Antibody Fv variants against TsaE

The target was the tRNA threonylcarbamoyladenosine biosynthesis protein TsaE from Verrucomicrobiales: MQQLFPIEIHSAEAMKDFGSSLAKQLRSGDILALIGDLGAGKTQLTQGIASALGRTDAVTSPTFALVNEYKDCAPELIHFDWYRMERPEELLAIGWEDYLERDAILVIEWPDRFPEMIPAGSHCIHIEHLESGRRLSYAQA

The starting antibody Fv was: VH: QVQLVQSGAEVKKPGSSVKVSCKASGGTFTKNKIHWVRQAPGQGLEWIGRINPRSGRTNYNQKFKGRATITADKSTSTAYMELSSLRSEDTAVYYCARRGDSHSNYFDYWGQGTLVTVSS VL: QIQLTQSPSSLSASVGDRVTITCSASSSDIPIYWYQQKPGKAPKAWIYYNSNLASGVPSRFSGSGSGTDYTLTISSLQPEDFATYYCQQLDEEPSTFGGGTKVEIK

In silico complex, binder last:
């Protein structure tokens, strides 16, 4: 995982391609936390991951739905967006602890909304803006 | 190479308990759920339950709830299934199986099976 | 819980025959797994996610299906294909298996 970083990405297609490379490193039970500002490419990265796992339909951020379950992915991909949640109790109310038991890969957008809720051992990817493109860096929680 | 080795065959009396072990080697024990499946003579496969060795969380087929107990010992990489209040219809081969964590994520490795015979 | 119904329960066929086994699910559009089991042996994974062959499975095997109906097909039956085949769902717990289909050589 960490040997893929840091990396500079200069297009939406390159972000999706990198997502496909990440998917090869991901296993059921892995958690990916995507930290970056609006428009940083979190959902594009997630699309690349999902496509590599077998999804053919579009991936959109579950900003209002809070969670999307992509059961057509192998392993299943579960996509969270924490942006609109105000308190950690809302995360627990949607069954967060049960999601952690699923035979699935979890991808979290806006995990810095509740840093204390990011599970130990999660793959944290920081996406920062460059003058032309993005720099992605890795840390493990 | 991942391998699951189960304890040997057992003959038990009705009303007693049996505890079958499943020792894993060649992988990371805590990365994969361990499932238990049984097969009565001449019959099909029946799921008993599973454990997540990382969390210790279990789930059981309702048919066995209250009689089956599945545990895991991380230090020995061994899962256990204990079945209490045995009856003659519990006579079966008991398998442990690992759920793969790859893109295919089927039961990728199975123990050799443990015959449990319940007779008076 | 999700019920899986396999048919036929057994069949006899000759080497070279095309063989089709069916599995009907009580829930729609779930991933179905298939296992081959020979007498005295643990099951082996055979087909996953309805249509993908497990590692080492000969190309004469195929899987298909959608909705509630799924099939395993052997295009040209070989002597080593004599076994019992089970479908399985892992979509929800409890996991369930079909009743099995025993394939016998005439």
């Amino acid at each position: 995982m960490q040997q893929l970083f840091p990396i500079e990405i200069h297009s939406a297609e390159a972000m999706k391609d990198f997502g496909s490379s990440l998917a090869k490193q991901l296993r059921s039970g892995d958690i990916l936390a995507l930290i970056g500002d609006l428009g940083a490419g979190k959902t594009q990265l997630t699309q690349g991951i999902a496509s590599a796992l077998g999804r053919t339909d579009a991936v959109t951020s579950p900003t209002f739905a809070l969670v999307n379950e992509y059961k057509d992915c192998a392993p299943e991909l579960i996509h969270f967006d924490w942006y609109r949640m105000e308190r950690p109790e809302e995360l627990l109310a949607i069954g967060w602890e049960d999601y952690l038991e699923r035979d699935a890969i979890l991808v979290i957008e806006w995990p810095d909304r509740f840093p204390e809720m990011i599970p130990a051992g999660s793959h944290c990817i920081h996406i920062e803006h460059l003058e032309s493109g993005r720099r992605l860096s890795y840390a493990q929680a | 190479q991942v391998q699951l080795v189960q304890s040997g065959a057992e003959v038990k009396k009705p009303g007693s308990s049996v505890k079958v072990s499943c020792k894993a080697s060649g992988g990371t024990f805590t990365k994969n759920k361990i499932h238990w499946v049984r097969q009565a003579p001449g019959q099909g496969l029946e799921w008993i339950g599973r454990i997540n060795p990382r969390s210790g969380r279990t789930n059981y087929n309702q048919k066995f709830k209250g009689r089956a107990t599945i545990t895991a010992d991380k230090s020995t990489s061994t899962a256990y299934m204990e079945l209490s209040s045995l009856r003659s219809e519990d006579t079966a081969v008991y398998y442990c199986a690992r759920r793969g964590d790859s893109h295919s994520n089927y039961f990728d490795y199975w123990g050799q099976g443990t015959l449990v015979t319940v007779s008076s | 819980q999700i019920q899986l119904t396999q048919s036929p329960s057994s069949l006899s066929a000759s080497v070279g025959d095309r063989v089709t086994i069916t599995c009907s699910a009580s829930s729609s559009d779930i991933p179905i797994y298939w296992y081959q089991q020979k007498p005295g042996k643990a099951p082996k994974a055979w087909i996953y996610y309805n249509s993908n062959l497990a590692s080492g499975v000969p190309s004469r095997f195929s899987g298909s299906g959608s909705g509630t109906d799924y099939t395993l097909t052997i295009s040209s039956l070989q002597p080593e294909d004599f076994a019992t085949y089970y479908c399985q769902q892992l979509d929800e717990e409890p996991s369930t298996f079909g009743g099995g289909t025993k394939v016998e050589i005439k």

The site combined an acidic helical stretch of the target (E97, D98 and E101) with loops carrying D103, R27 and S28, and K71 to P75. In the starting model, VH K33 and VH R99 formed salt bridges with target D103. From CDR-H2, VH R50, N52, S55 and R57 gathered around target E101, while CDR-H3 and CDR-L2 met the other loops. Binder residues are marked VH or VL, and numbering is sequential along each chain.

All structures were computed, and the outcomes rest on predicted interface scores, with no affinity measured. Each step was made on the best design up to that point, called the parent sequence, and compared with it.

Step 1. VH R99K/D101N, a pair of CDR-H3 substitutions, was far inferior by the score. In the parent sequence, VH R99 lay against target D103 and paired with its charge, while VH D101 rested on target R27 and shared a main-chain hydrogen bond with target S28. The variant could not be placed reliably on the target. Lysine keeps the charge but lacks arginine's broad guanidinium group, and asparagine removes a negative charge beside an arginine. Either might have mattered, and this step did not separate them.

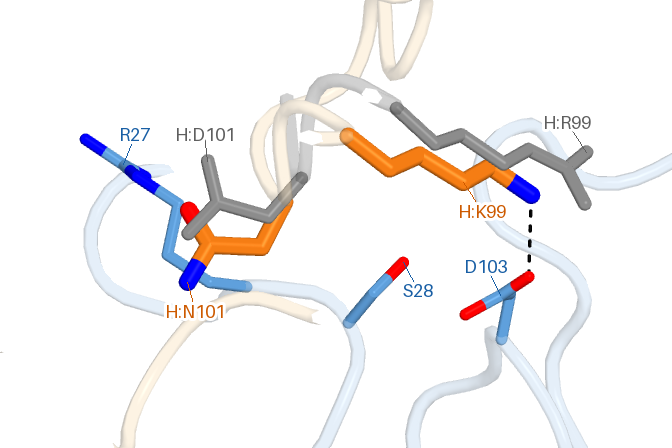
VH R99K/D101N is shown with old side chains in gray, new ones in orange, and target R27, S28 and D103 in blue. These views use one predicted model apiece and draw its polar contacts as dashes; some don't hold up in repeat predictions, and the text doesn't count them.

Step 2. With VH D101Q/VL Y49F, the modelled interaction became much weaker. VL Y49, in CDR-L2, had leaned on target A74, and phenylalanine preserved its ring while removing the hydroxyl. Glutamine both lengthened and neutralized the VH side chain beside target R27. No dependable binding geometry emerged, so the loss could not be traced to a particular contact or to one substitution.

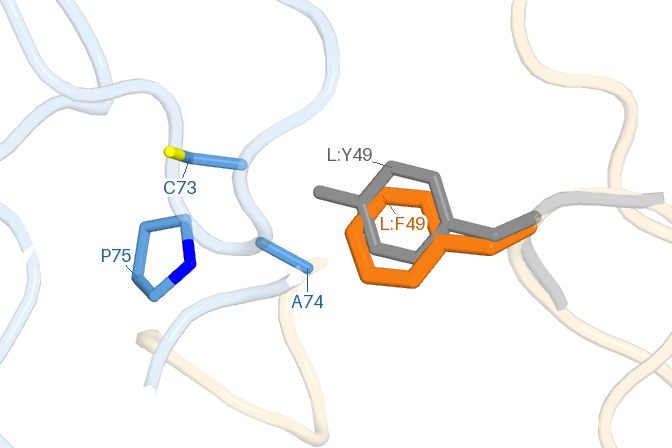
VL Y49F is overlaid on the parent pose beside target C73, A74 and P75.

Step 3. VH S102Y, in CDR-H3, was expected to reduce affinity sharply. The serine had only grazed target R27 and P75, yet with tyrosine the position of the Fv became uncertain. A residue with little contact can still have little room, and the ring may have been too large to sit between these two target loops.

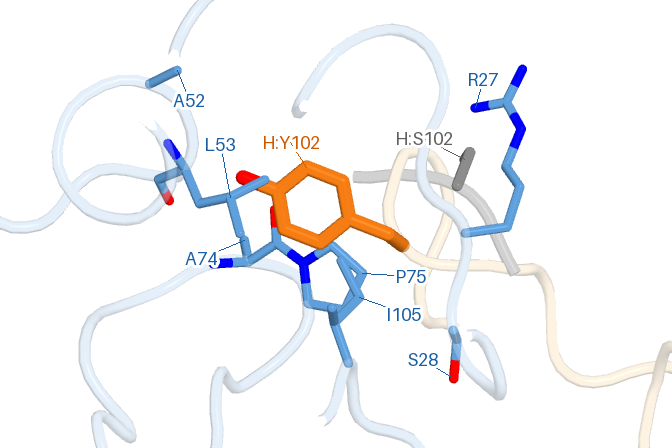
VH S102Y is superimposed on the parent pose among target R27, S28, L53, A74 and P75.

Step 4. The CDR-H1 substitution VH K33Y scored as greatly inferior. The lysine had done two jobs, donating a hydrogen bond to the backbone of target E101 and forming a salt bridge with target D103. The tyrosine variant gave no trustworthy complex. A rigid, neutral ring cannot supply the charge pairing and was probably a poor shape for reaching both partners.

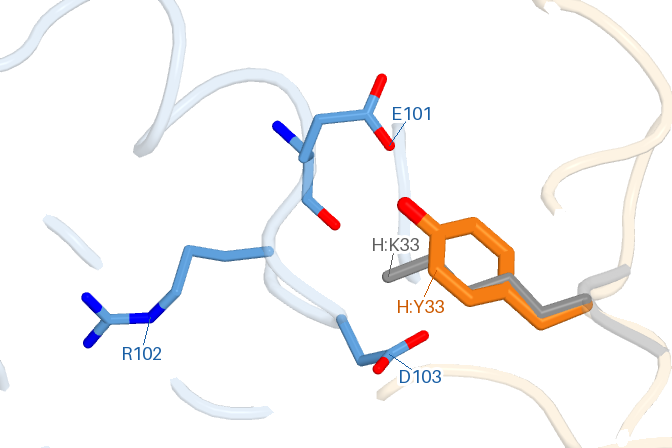
VH K33Y is laid onto the parent pose near target E101, R102 and D103.

Step 5. VH D101E weakened the modelled interaction severely. Glutamate retained the negative charge next to target R27 and added just one methylene, but the prediction no longer settled on a binding mode. Charge alone was evidently insufficient. The shorter aspartate may have helped CDR-H3 hold its backbone in register with target S28.

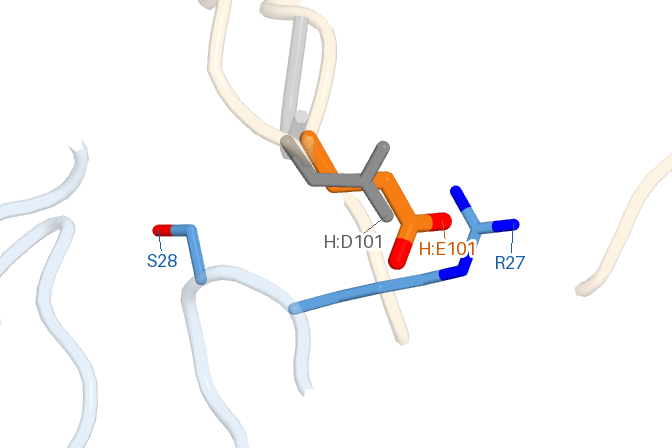
VH D101E appears beside target R27 and S28.

Step 6. For VH D101F, a large reduction in affinity was expected. A bulky hydrophobic ring replaced the small acid at target R27 and S28, and no reliable new contacts could be assigned. Together with the glutamate result, and less directly the paired asparagine and glutamine variants, this suggested a narrow preference for aspartate.

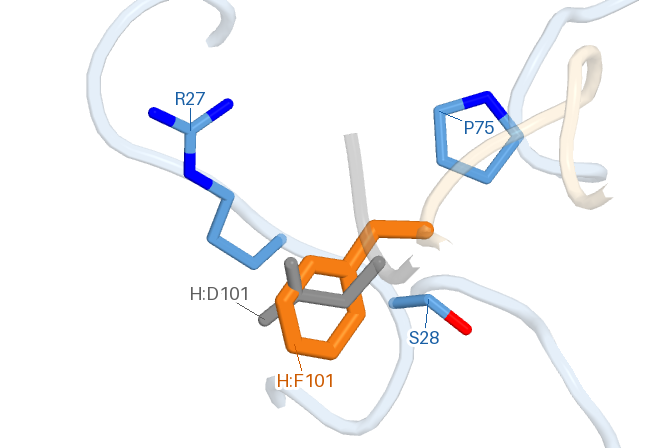
VH D101F is overlaid on the parent pose with target R27, S28 and P75.

Step 7. VH S102D was superior by the score and entered the parent sequence. Like serine, aspartate only brushed target R27 and P75, and the new contacts appeared elsewhere. VH H103 gained hydrogen bonds to the backbone of target A23 and L26, and VH N52 packed against target E101. The aspartate may have favored a loop conformation that seated the neighboring histidine better, perhaps aided by attraction to target R27, although it made no salt bridge of its own.

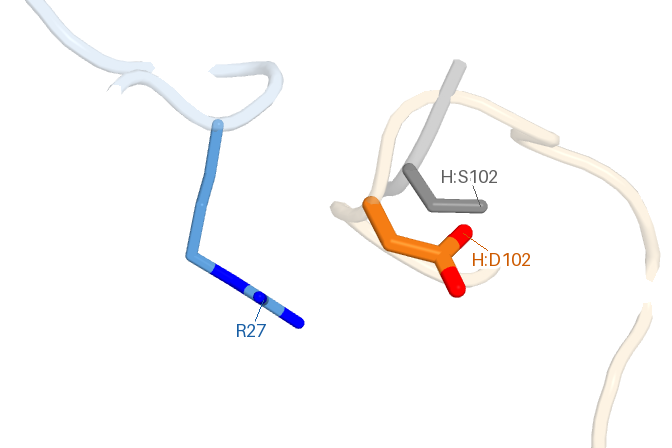
VH S102D is shown next to target R27.

Step 8. With VL Y49H, the modelled interaction grew stronger, and the substitution was carried forward alongside VH S102D. Histidine kept the contact that tyrosine had made with target A74 and added one with target D72. Its smaller, polar ring plausibly suited a loop presenting an acid close to a small nonpolar side chain.

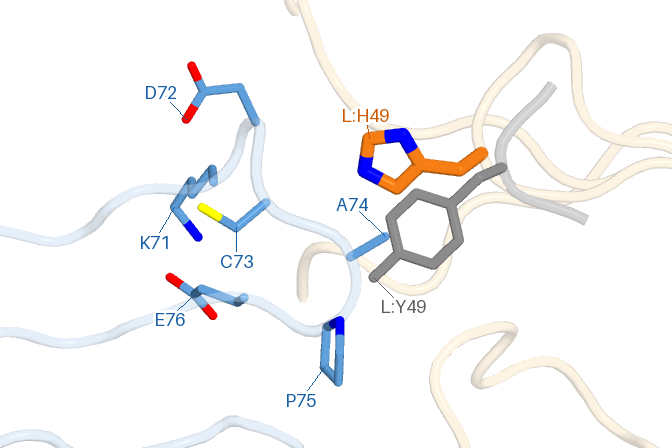
VL Y49H faces the target segment from K71 to E76, including D72 and A74.

Step 9. By the score, VH R99Y was far inferior to the parent sequence. Arginine had provided both packing and a salt bridge at target D103, whereas the tyrosine variant had no convincing placement. A large side chain with a hydrogen-bonding tip apparently could not stand in for the guanidinium group.

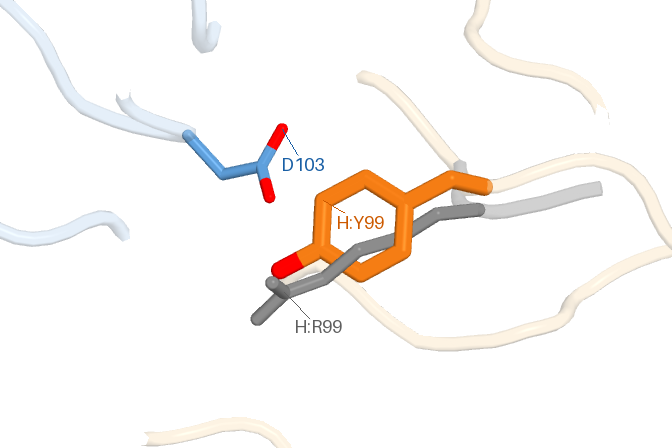
VH R99Y is drawn with target D103.

Step 10. VH R57Q/VL H49L was expected to reduce affinity greatly. In CDR-H2, glutamine still lay against target E101 but lost the arginine's salt bridge to target D98 and its hydrogen bond to the backbone of target E97. The VL leucine kept target A74 and gave up target D72. VH H103 also lost its hydrogen bonds to target A23 and L26 and its packing against target L53. Removing a positive charge from the acidic helix was a plausible cause, but neither substitution was tested alone.

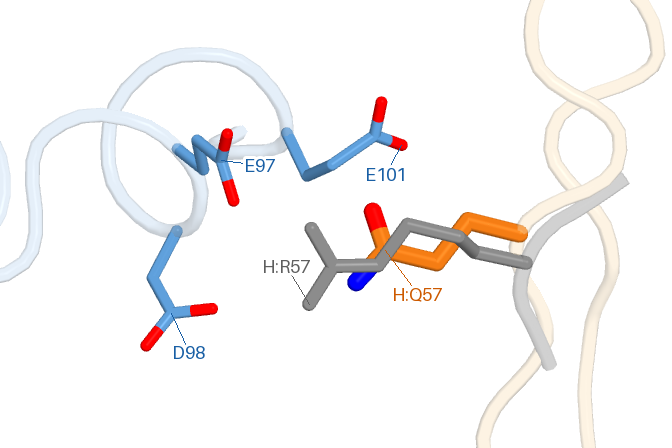
VH R57Q is shown against target E97, D98 and E101.

Step 11. VH R99E left the modelled interaction much weaker. The substitution put an acid where arginine had paired with target D103, and the resulting complex was too uncertain to interpret. Exchanging a salt bridge for repulsion between two carboxylates was a likely explanation.

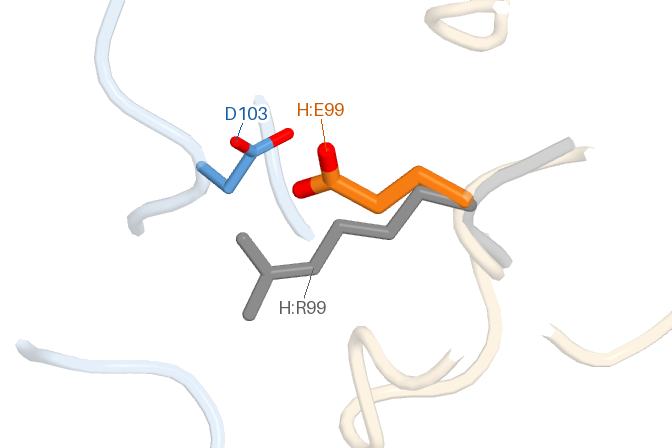
VH R99E is superimposed on the parent pose beside target D103.

Step 12. VH K33R proved markedly inferior by the score. Although the positive charge remained, the Fv could not be positioned with confidence. Lysine's compact ammonium group may have fitted between the target E101 backbone and target D103 in a way that the wider guanidinium could not. Excess bulk would also be consistent with the tyrosine result in step 4.

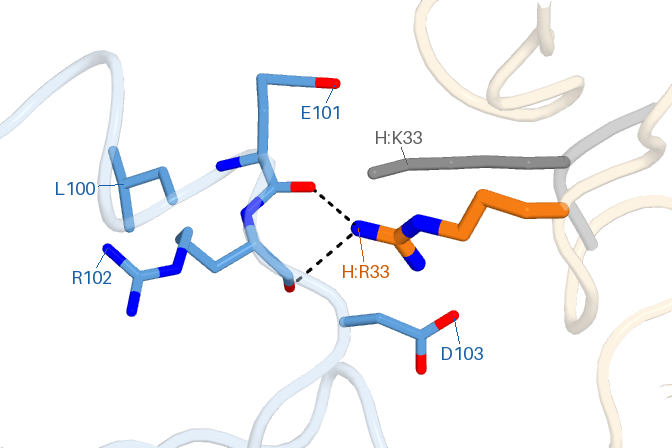
VH K33R appears with target L100, E101, R102 and D103.

Step 13. A steep reduction in affinity was predicted for VL P31L, in CDR-L1. Proline had made only glancing contact with target K71, and leucine found no lasting partner. Elsewhere, the salt bridge from VL D91 to target K71 disappeared, as did the packing of VH H103 against target L53. Leucine may have shifted the loops while offering nothing in return to this polar part of the target.

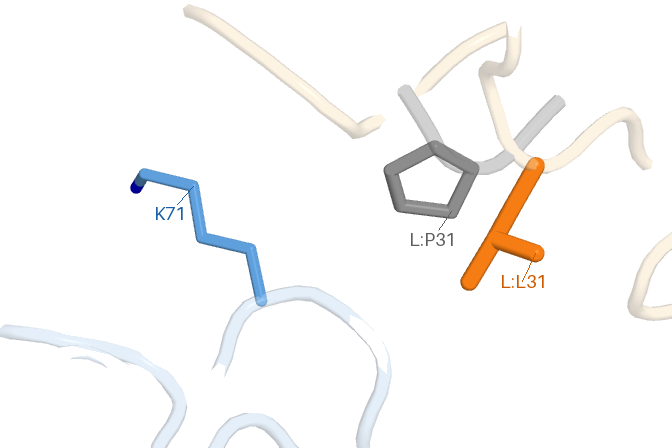
VL P31L is shown near target K71.

Step 14. The modelled interaction became far weaker with VH H103Y. In the parent sequence, this CDR-H3 histidine hydrogen-bonded to the backbone of target A23 and L26 while nestling against target L53 and P75. The variant yielded no credible binding arrangement. Tyrosine is longer and carries its polar group at the far end, so it probably could not reproduce the bonds made by the compact imidazole ring.

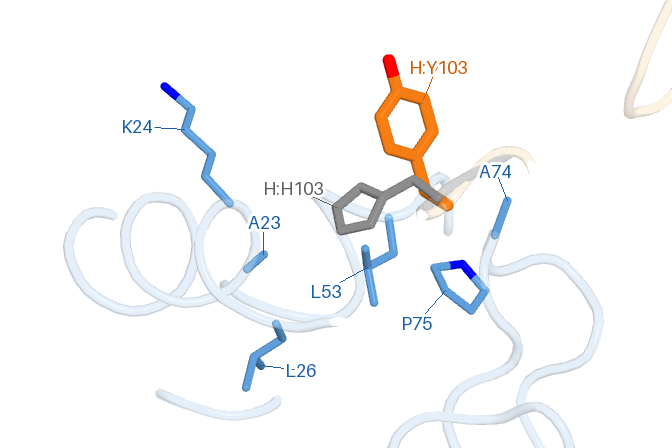
VH H103Y is drawn among target A23, L26, L53, A74 and P75.

Step 15. VH H103V was far inferior by the score. Valine only skimmed target A74 and P75, and the histidine's hydrogen bonds to target A23 and L26 were absent. With both a larger aromatic and a smaller aliphatic residue disfavored, the position seemed to need polar atoms at a particular reach.

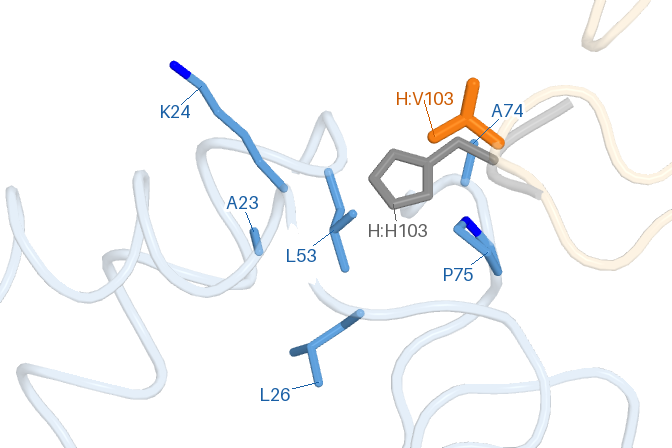
VH H103V is shown with target A23, L26, L53, A74 and P75.

Step 16. VH K31R/VL P31K was expected to enhance affinity, and both substitutions joined the parent sequence. In CDR-H1, where lysine had lacked a steady partner, arginine formed a salt bridge with target D30 and a hydrogen bond to the backbone of target S28, though it came close to the like charge of target R27. In CDR-L1, lysine replaced proline's marginal contact with hydrogen bonds to the backbone of target K71 and C73 and packing against target A74. These gains apparently outweighed the loss of the salt bridge from VL D91 to target K71, but neither substitution could be credited alone.

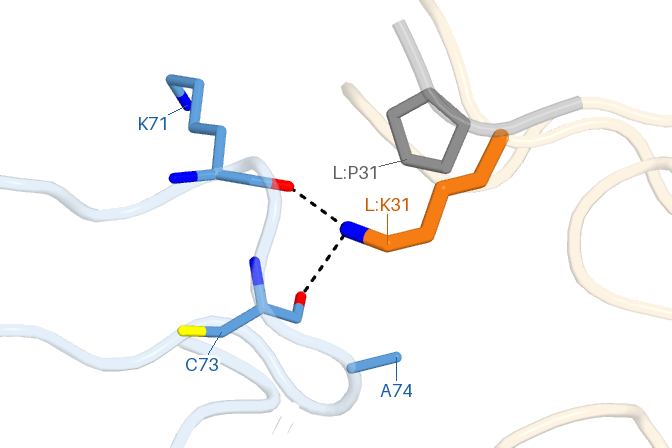
VL P31K appears beside target K71, C73 and A74.

Step 17. VH R99I made the modelled interaction much weaker. Isoleucine scarcely reached target D103 and could not form arginine's salt bridge, and a new hydrogen bond from VH N105 to target S28 did not compensate. As with the other replacements here, the result pointed to a need for arginine's combination of length, charge and shape.

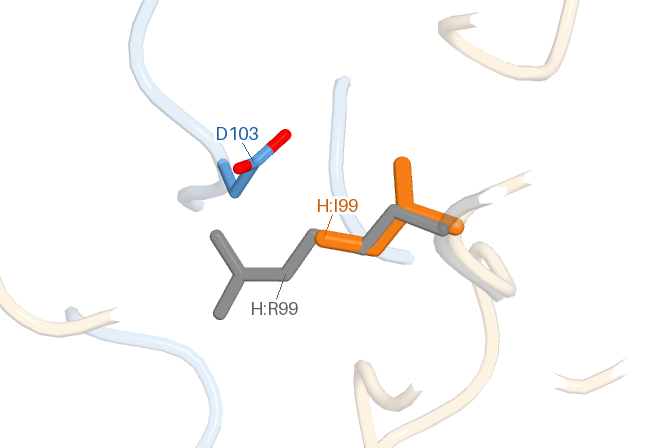
VH R99I is drawn next to target D103.

The best design overall came from step 16, carried VH K31R/S102D and VL P31K/Y49H, and was far superior to the start by the score, with a confidently predicted interface: VH: QVQLVQSGAEVKKPGSSVKVSCKASGGTFTRNKIHWVRQAPGQGLEWIGRINPRSGRTNYNQKFKGRATITADKSTSTAYMELSSLRSEDTAVYYCARRGDDHSNYFDYWGQGTLVTVSS VL: QIQLTQSPSSLSASVGDRVTITCSASSSDIKIYWYQQKPGKAPKAWIYHNSNLASGVPSRFSGSGSGTDYTLTISSLQPEDFATYYCQQLDEEPSTFGGGTKVEIK

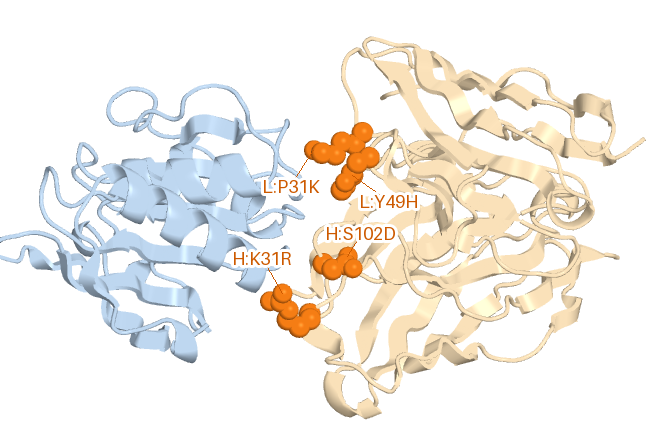
The whole final complex is shown with the target in pale blue, the binder in pale orange, and the side chains that differ from the start as orange spheres.

For this target, the predictions favored basic side chains of specific shape against the acidic patch: VH K33 and VH R99 at target D103, and VH R57 at target D98, although the last was changed only in a pair. VH R50, N52 and S55 held target E101 and were never varied. In CDR-H3, they favored aspartate at VH 101 beside target R27 and S28, another aspartate at VH 102, and histidine at VH 103 to reach the backbone of target A23 and L26.

Around that core, the models preferred histidine at VL 49 and, as a pair, arginine at VH 31 and lysine at VL 31, whose long side chains donated hydrogen bonds to target loop backbone. They disfavored tyrosine or phenylalanine wherever tried in VH, aliphatic residues at VH 99, VH 103 and VL 31, and an acid facing target D103. Even VH K33R and VH D101E, which preserved charge, were predicted to be very costly, so the core appeared to require matching geometry as well as matching charge.